# Edits to a minibinder against a bacterial response regulator receiver domain

The target was a bacterial response regulator receiver domain protein, of a family that typically relays signals by accepting a phosphoryl group.

Target sequence: MPESILNNKHILIVDDEPDVLDALEEQLEGFEGLLIDRALDYERAQQLLHSWTYDLVILDIMGVRGFELLDTAVHMGFPAVMLTAQAFNREALQKSIELGARAYLPKEKLSQIVPFLEDVLTLSHQAGWKRLFERLGGVFASSFGKGWEKDRKQFWQDVQEGRYEPSPTILKR

Starting binder, 82 residues: HNLTKEERFEKAFDKMLADFKELLKEFGVYEKLEEKINELRENPDLEAGYKSIHELNEVAKNNLELRKKFREIRDQFLDDIF

This is the structural model for those sequences.
Amino acid sequence: MPESILNNKHILIVDDEPDVLDALEEQLEGFEGLLIDRALDYERAQQLLHSWTYDLVILDIMGVRGFELLDTAVHMGFPAVMLTAQAFNREALQKSIELGARAYLPKEKLSQIVPFLEDVLTLSHQAGWKRLFERLGGVFASSFGKGWEKDRKQFWQDVQEGRYEPSPTILKR
Amino acid sequence: HNLTKEERFEKAFDKMLADFKELLKEFGVYEKLEEKINELRENPDLEAGYKSIHELNEVAKNNLELRKKFREIRDQFLDDIF
Repeated sequence: MPESILNNKHILIVDDEPDVLDALEEQLEGFEGLLIDRALDYERAQQLLHSWTYDLVILDIMGVRGFELLDTAVHMGFPAVMLTAQAFNREALQKSIELGARAYLPKEKLSQIVPFLEDVLTLSHQAGWKRLFERLGGVFASSFGKGWEKDRKQFWQDVQEGRYEPSPTILKR
Repeated sequence: HNLTKEERFEKAFDKMLADFKELLKEFGVYEKLEEKINELRENPDLEAGYKSIHELNEVAKNNLELRKKFREIRDQFLDDIF
């Protein structure tokens, strides 16, 4: 039986829609020793982020103030994945990267989320974003428009060079 | 009967530390952590509560049963103060 990098991990999942949290738990079912905490709102998510150590955090943007949670997770040193429907656009992608997220996914990819989480846990920050753009480039082009990265060439070069990799030492102790 | 906000916090914090103490004794690791727990008791505030949970969580990270019990204590503490 192959061992998964997700075994024995602690994951926080945050979304104001219980059905989304249920679907995420179903996708993560069967990994040995995996613990999942869930929060339906911003206040509980902040309580959990400040009172536990997570290997991975999965955040919606809308309904839970997800960018504020992302900022907290990054400062605490937890790899954060954005999973969103209502805020799936170029500006939200850019902001997620600037704030130090490790991945940015549409909720349509929820049933295929495990490989993305495994990449976050195994790849460097820079390599993870490169891999994500390889996997989702067509999705981004379809959703944001062809040539969506052209207007901000320096930004995308900075992403490729790892400039947005966070330094998570401030609140970890 | 009516506890002030500060009295409710102190009661919840003391309960959390007592529950951690009993759990750590059950798993045979309390002696290693007794001094740390005493330090946390000296300044009971929300930051100390979070620090307590973080530091004790590392003790439990390789023991699934212990991790589950720590999560229960954390949840009770958070429910008591929020």

The site combined strand residues of the target, including the hydrophobic L35 and acidic D37, with a helical stretch from R44 to S51 and a loop bearing W52, T53 and Y54. The binder covered it mainly with its third and fourth helices.

All structures and effects described here were predicted by computation, and none was checked in the laboratory. Each variant was built from and compared with the template, meaning the best design up to that point.

## R71E

With R71E, in the binder's fourth helix, predicted affinity fell steeply. The arginine had formed a salt bridge with target D37, hydrogen-bonded to the backbone of I36 and rested against W52. The variant had no reliable docked arrangement, plausibly because glutamate both removed a hydrogen-bond donor and brought negative charge toward D37.

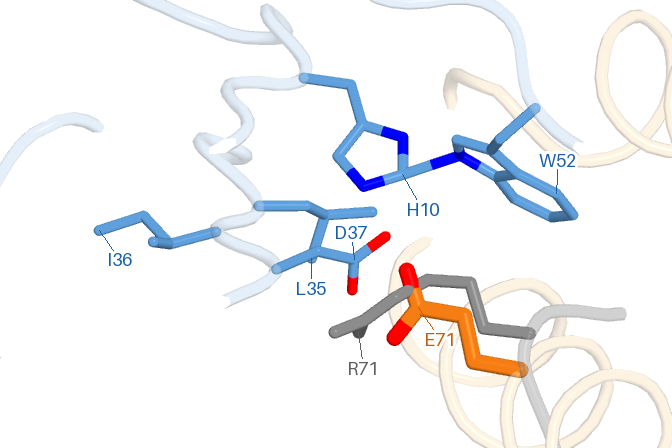
R71E, with the old side chain in gray, the new one in orange and target H10, L35, I36, D37 and W52 in blue. In every panel, a dashed line is a polar contact in that particular model; the discussion ignores those that don't recur across predictions.

## R71Y

The R71Y variant was predicted to bind far more weakly and could not be placed with confidence. Tyrosine is neutral, so repulsion alone could not explain both results at this position. Losing arginine's bonds to target D37 and I36 was the likelier common cause.

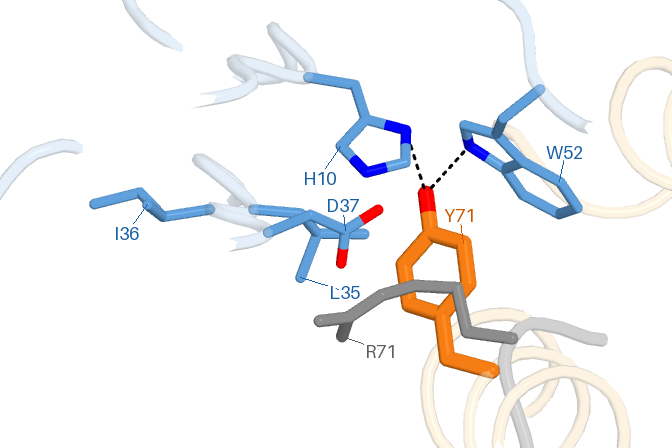
R71Y beside target H10, L35, I36, D37 and W52.

## I53M, K68D and R74P

Together, I53M, K68D and R74P had a strongly negative predicted effect. Binder I53, in the third helix, had touched target S51 and W52. In the fourth, K68 had lain against target L35 and R74 had paired with target D37. No dependable complex emerged. Proline disrupts helices, making R74P a suspect, but the three effects could not be separated.

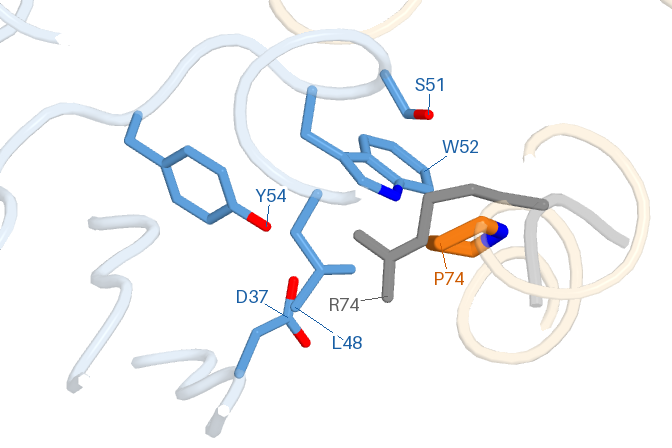
R74P among target D37, L48, S51, W52 and Y54.

## N57W

N57W, in the third helix, was predicted to impair binding. Both asparagine and tryptophan touched target W52, so the contacts did not explain the decline. The double ring may have been too bulky for this spot.

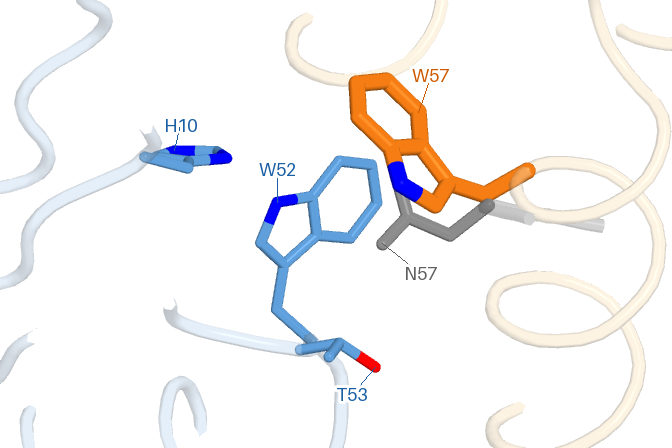
N57W near target H10, W52 and T53.

## L78A

Predicted affinity dropped sharply with L78A. From the fourth helix, leucine had reached target R44, Q47 and S51, whereas the variant's placement was uncertain. Alanine's lone methyl group was probably too small to cover this stretch of the target helix.

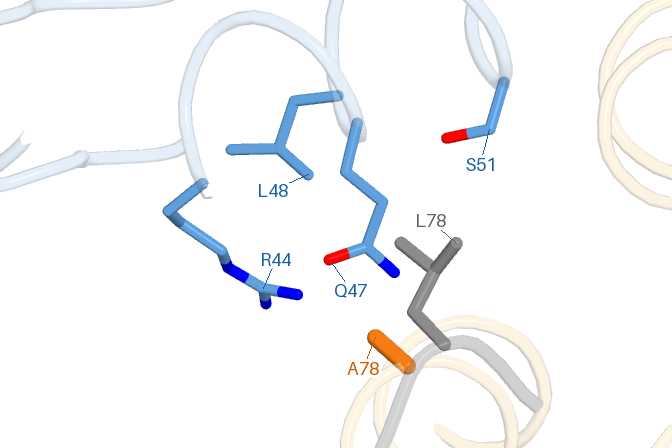
L78A opposite target R44, Q47, L48 and S51.

## K11I

K11I was predicted to be harmless but offered no gain, and it was not kept. Neither side chain at this first-helix position made lasting contact with the target, consistent with the lack of effect.

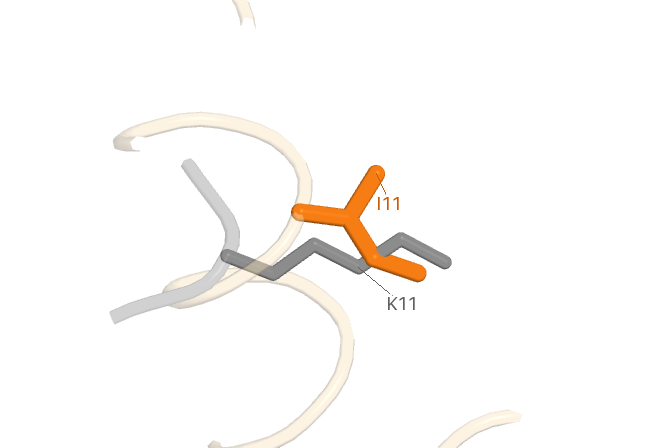
K11I, with no target residue close enough to be drawn.

## D75K

The fourth-helix edit D75K was predicted to be very harmful. Aspartate had only grazed target L48, which hardly explained why the variant lacked a credible bound position. One possibility was that lysine's positive charge was unwelcome near target R44.

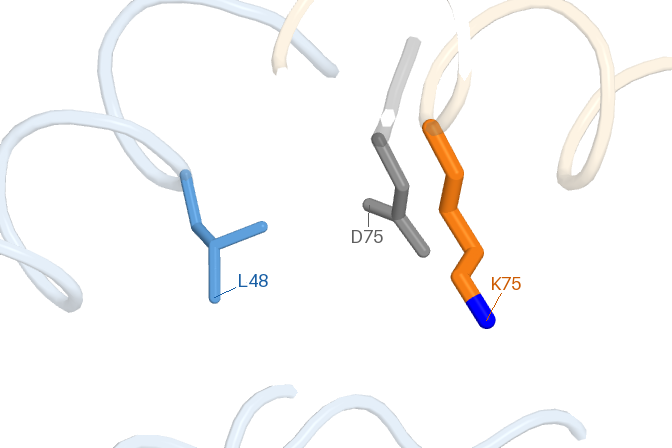
D75K next to target L48.

## R74V

With R74V, the binder was predicted to bind much more weakly. Arginine had made a salt bridge to target D37 and a hydrogen bond to Y54 while lying along L48, S51 and W52. The valine variant did not dock convincingly, presumably because it had neither the charge nor the reach.

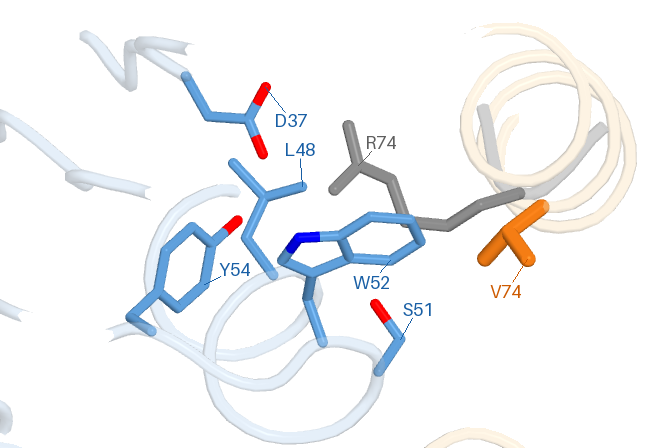
R74V laid onto the earlier design's pose, with target D37, L48, S51, W52 and Y54.

## R67T

With R67T, in the fourth helix, predicted affinity rose, and this variant became the template. Arginine had hydrogen-bonded to target H10 and the backbones of N8 and G33, and had leaned on H10 and L35. Threonine kept only the L35 contact.

The contacts alone did not explain the gain. Immobilizing a long, charged side chain and stripping away its water are costly, and those hydrogen bonds may not have repaid the expense.

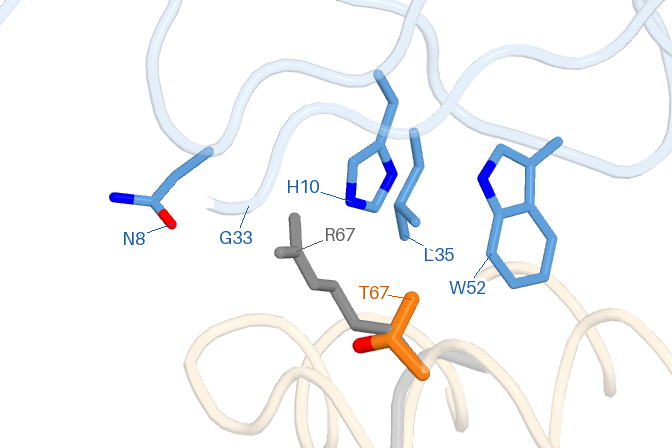
R67T with target N8, H10, G33, L35 and W52.

## D75P

D75P was predicted to impair binding severely. In the new template, aspartate had brushed target R44 and L48, while the proline variant gave no trustworthy complex. Proline lacks the backbone hydrogen that a helix needs, although the similar result with lysine suggested that the negative charge might matter too.

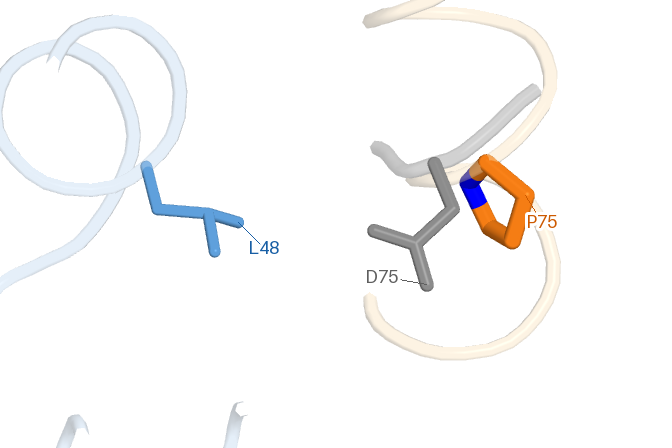
D75P beside target L48.

## F82Q

F82Q, at the binder's C-terminus, left predicted affinity about level and was not adopted. Phenylalanine had rested on target Q47, whereas glutamine only skimmed target R44. Binder L78 meanwhile gained contact with target L48, perhaps offsetting the loss.

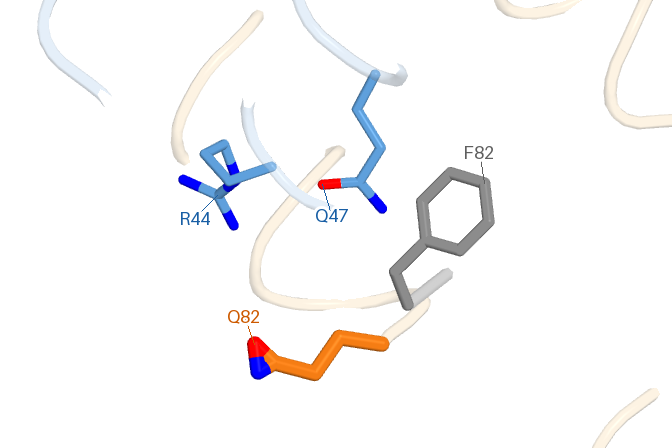
F82Q near target R44 and Q47.

## N57L

The predicted effect of N57L was neutral, so the template stood. Leucine preserved asparagine's contact with target W52 and also reached T53, showing that touching more of the target need not improve a design.

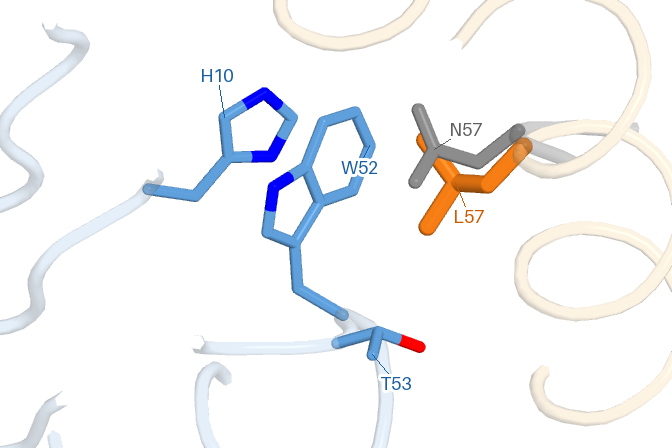
N57L alongside target H10, W52 and T53.

## N57M, F70Y and F82Q

The variant combining N57M, F70Y and F82Q was predicted to bind more weakly. Methionine added target T53 to the existing W52 contact, tyrosine met W52 as phenylalanine had, and glutamine replaced packing on target Q47 with a hydrogen bond. Since F82Q alone had been neutral, the other edits or their combination were more likely responsible, but the contacts revealed no clear fault.

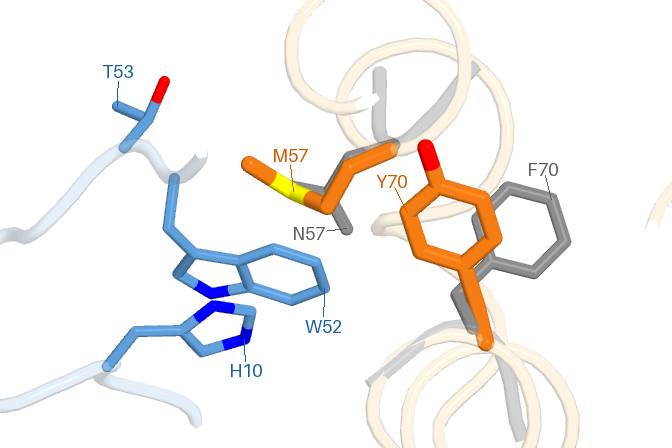
N57M and F70Y around target H10, W52 and T53.

## R74F

R74F brought a large fall in predicted affinity. The template's arginine had paired with target D37 and pressed against L48, S51 and W52, but the variant could not be positioned reliably. As neither valine nor phenylalanine could stand in, hydrophobic packing without the positive charge appeared insufficient.

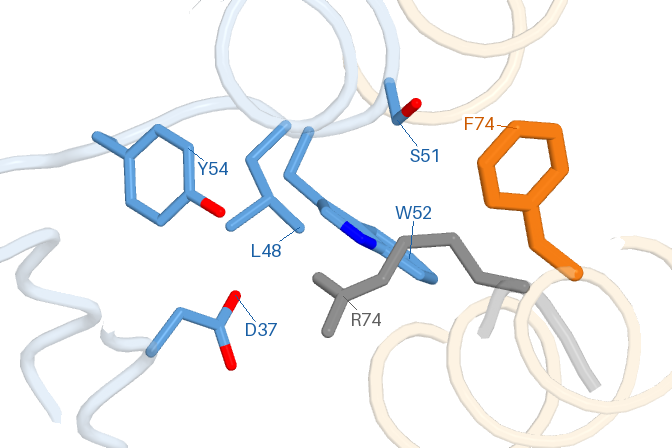
R74F among target D37, L48, S51, W52 and Y54.

## F70V

The fourth-helix edit F70V was predicted to be helpful and joined R67T in the template. Both side chains touched target W52, so the contacts left the reason open. The smaller valine may have let that tryptophan settle more comfortably against the binder while still offering it a hydrophobic surface.

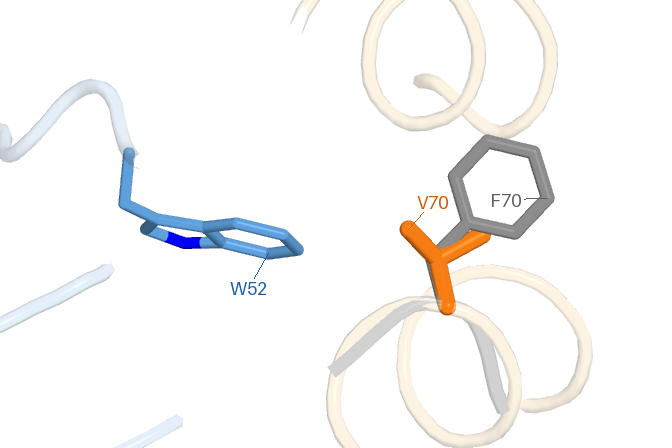
F70V against target W52.

## N57F

N57F made little difference to predicted binding and was left out. Asparagine had met only target W52, while phenylalanine also reached H10 and T53. With leucine and phenylalanine neutral and tryptophan unfavorable, albeit on different templates, the position seemed to tolerate some bulk without rewarding it.

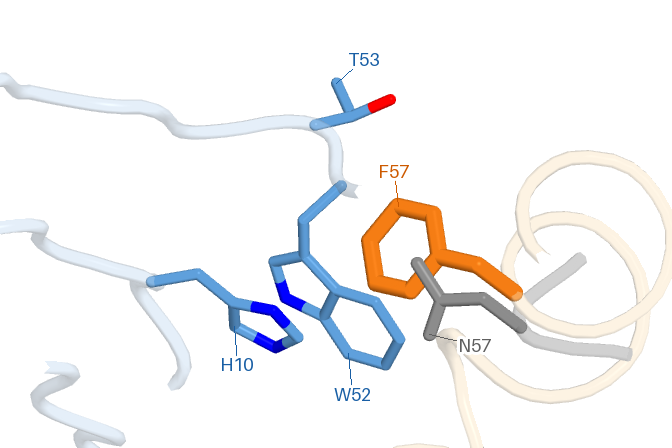
N57F next to target H10, W52 and T53.

## H54V

With H54V, in the third helix, the binder was predicted to bind more tightly, and the edit was carried forward. Valine retained histidine's packing against target S51 and W52 but gave up a hydrogen bond to the backbone of target H50.

Elsewhere, binder E58 and R74 gained hydrogen bonds to target T53 and Y54, respectively, and binder R71 lost contact with target L35. A compact side chain may have allowed the helices to sit better against the target loop.

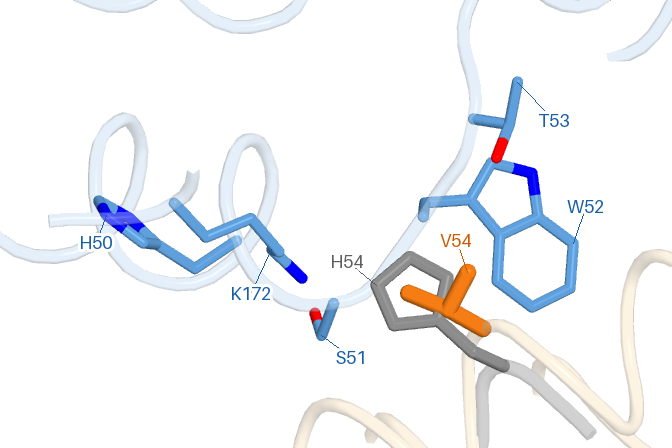
H54V with target H50, S51, W52, T53 and K172.

## S52F, L78I and F82Q

The joint predicted effect of S52F, L78I and F82Q was positive, and all three entered the template. Binder position 52, in the third helix, had no persistent target contact before or after. Isoleucine at 78 kept leucine's contact with target Q47 but not R44, and glutamine at 82 hydrogen-bonded to Q47 where phenylalanine had packed. Binder E58 lost its bond to target T53. No single edit could take the credit, and F82Q alone had earlier been neutral.

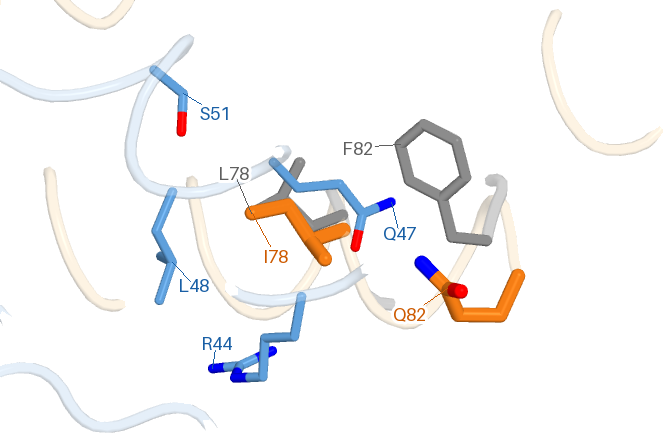
L78I and F82Q facing target R44, Q47, L48 and S51.

## The resulting design

The best design carried S52F, H54V, R67T, F70V, L78I and F82Q. It was predicted to bind far more tightly than the start, and its interface was modelled with confidence.

Final sequence: HNLTKEERFEKAFDKMLADFKELLKEFGVYEKLEEKINELRENPDLEAGYKFIVELNEVAKNNLELTKKVREIRDQFIDDIQ

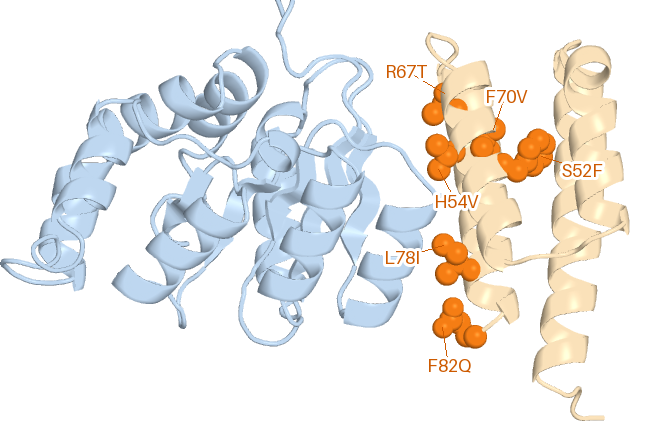
The whole final complex, with the target in pale blue, the binder in pale orange and the side chains that differ from the start as orange spheres.

## What this target wants from a binder

The predictions favored arginines at binder positions 71 and 74, where both paired with target D37 and lay against W52. They also favored keeping aspartate at 75, which in the final model joined binder D79 in salt bridges to target R44. Position 78 appeared to need a substantial aliphatic side chain, leucine or isoleucine, against target Q47.

Around these anchors, the models preferred compact side chains: threonine at binder position 67 by target L35, and valines at 54 and 70 by target W52. Binder positions 11 and 82 tolerated the substitutions tried singly, while enlarging 57 brought no predicted benefit. The predictions argued against replacing either anchoring arginine, reversing the charge at 75, shrinking 78 to alanine, placing tryptophan at 57 or putting proline in the fourth helix.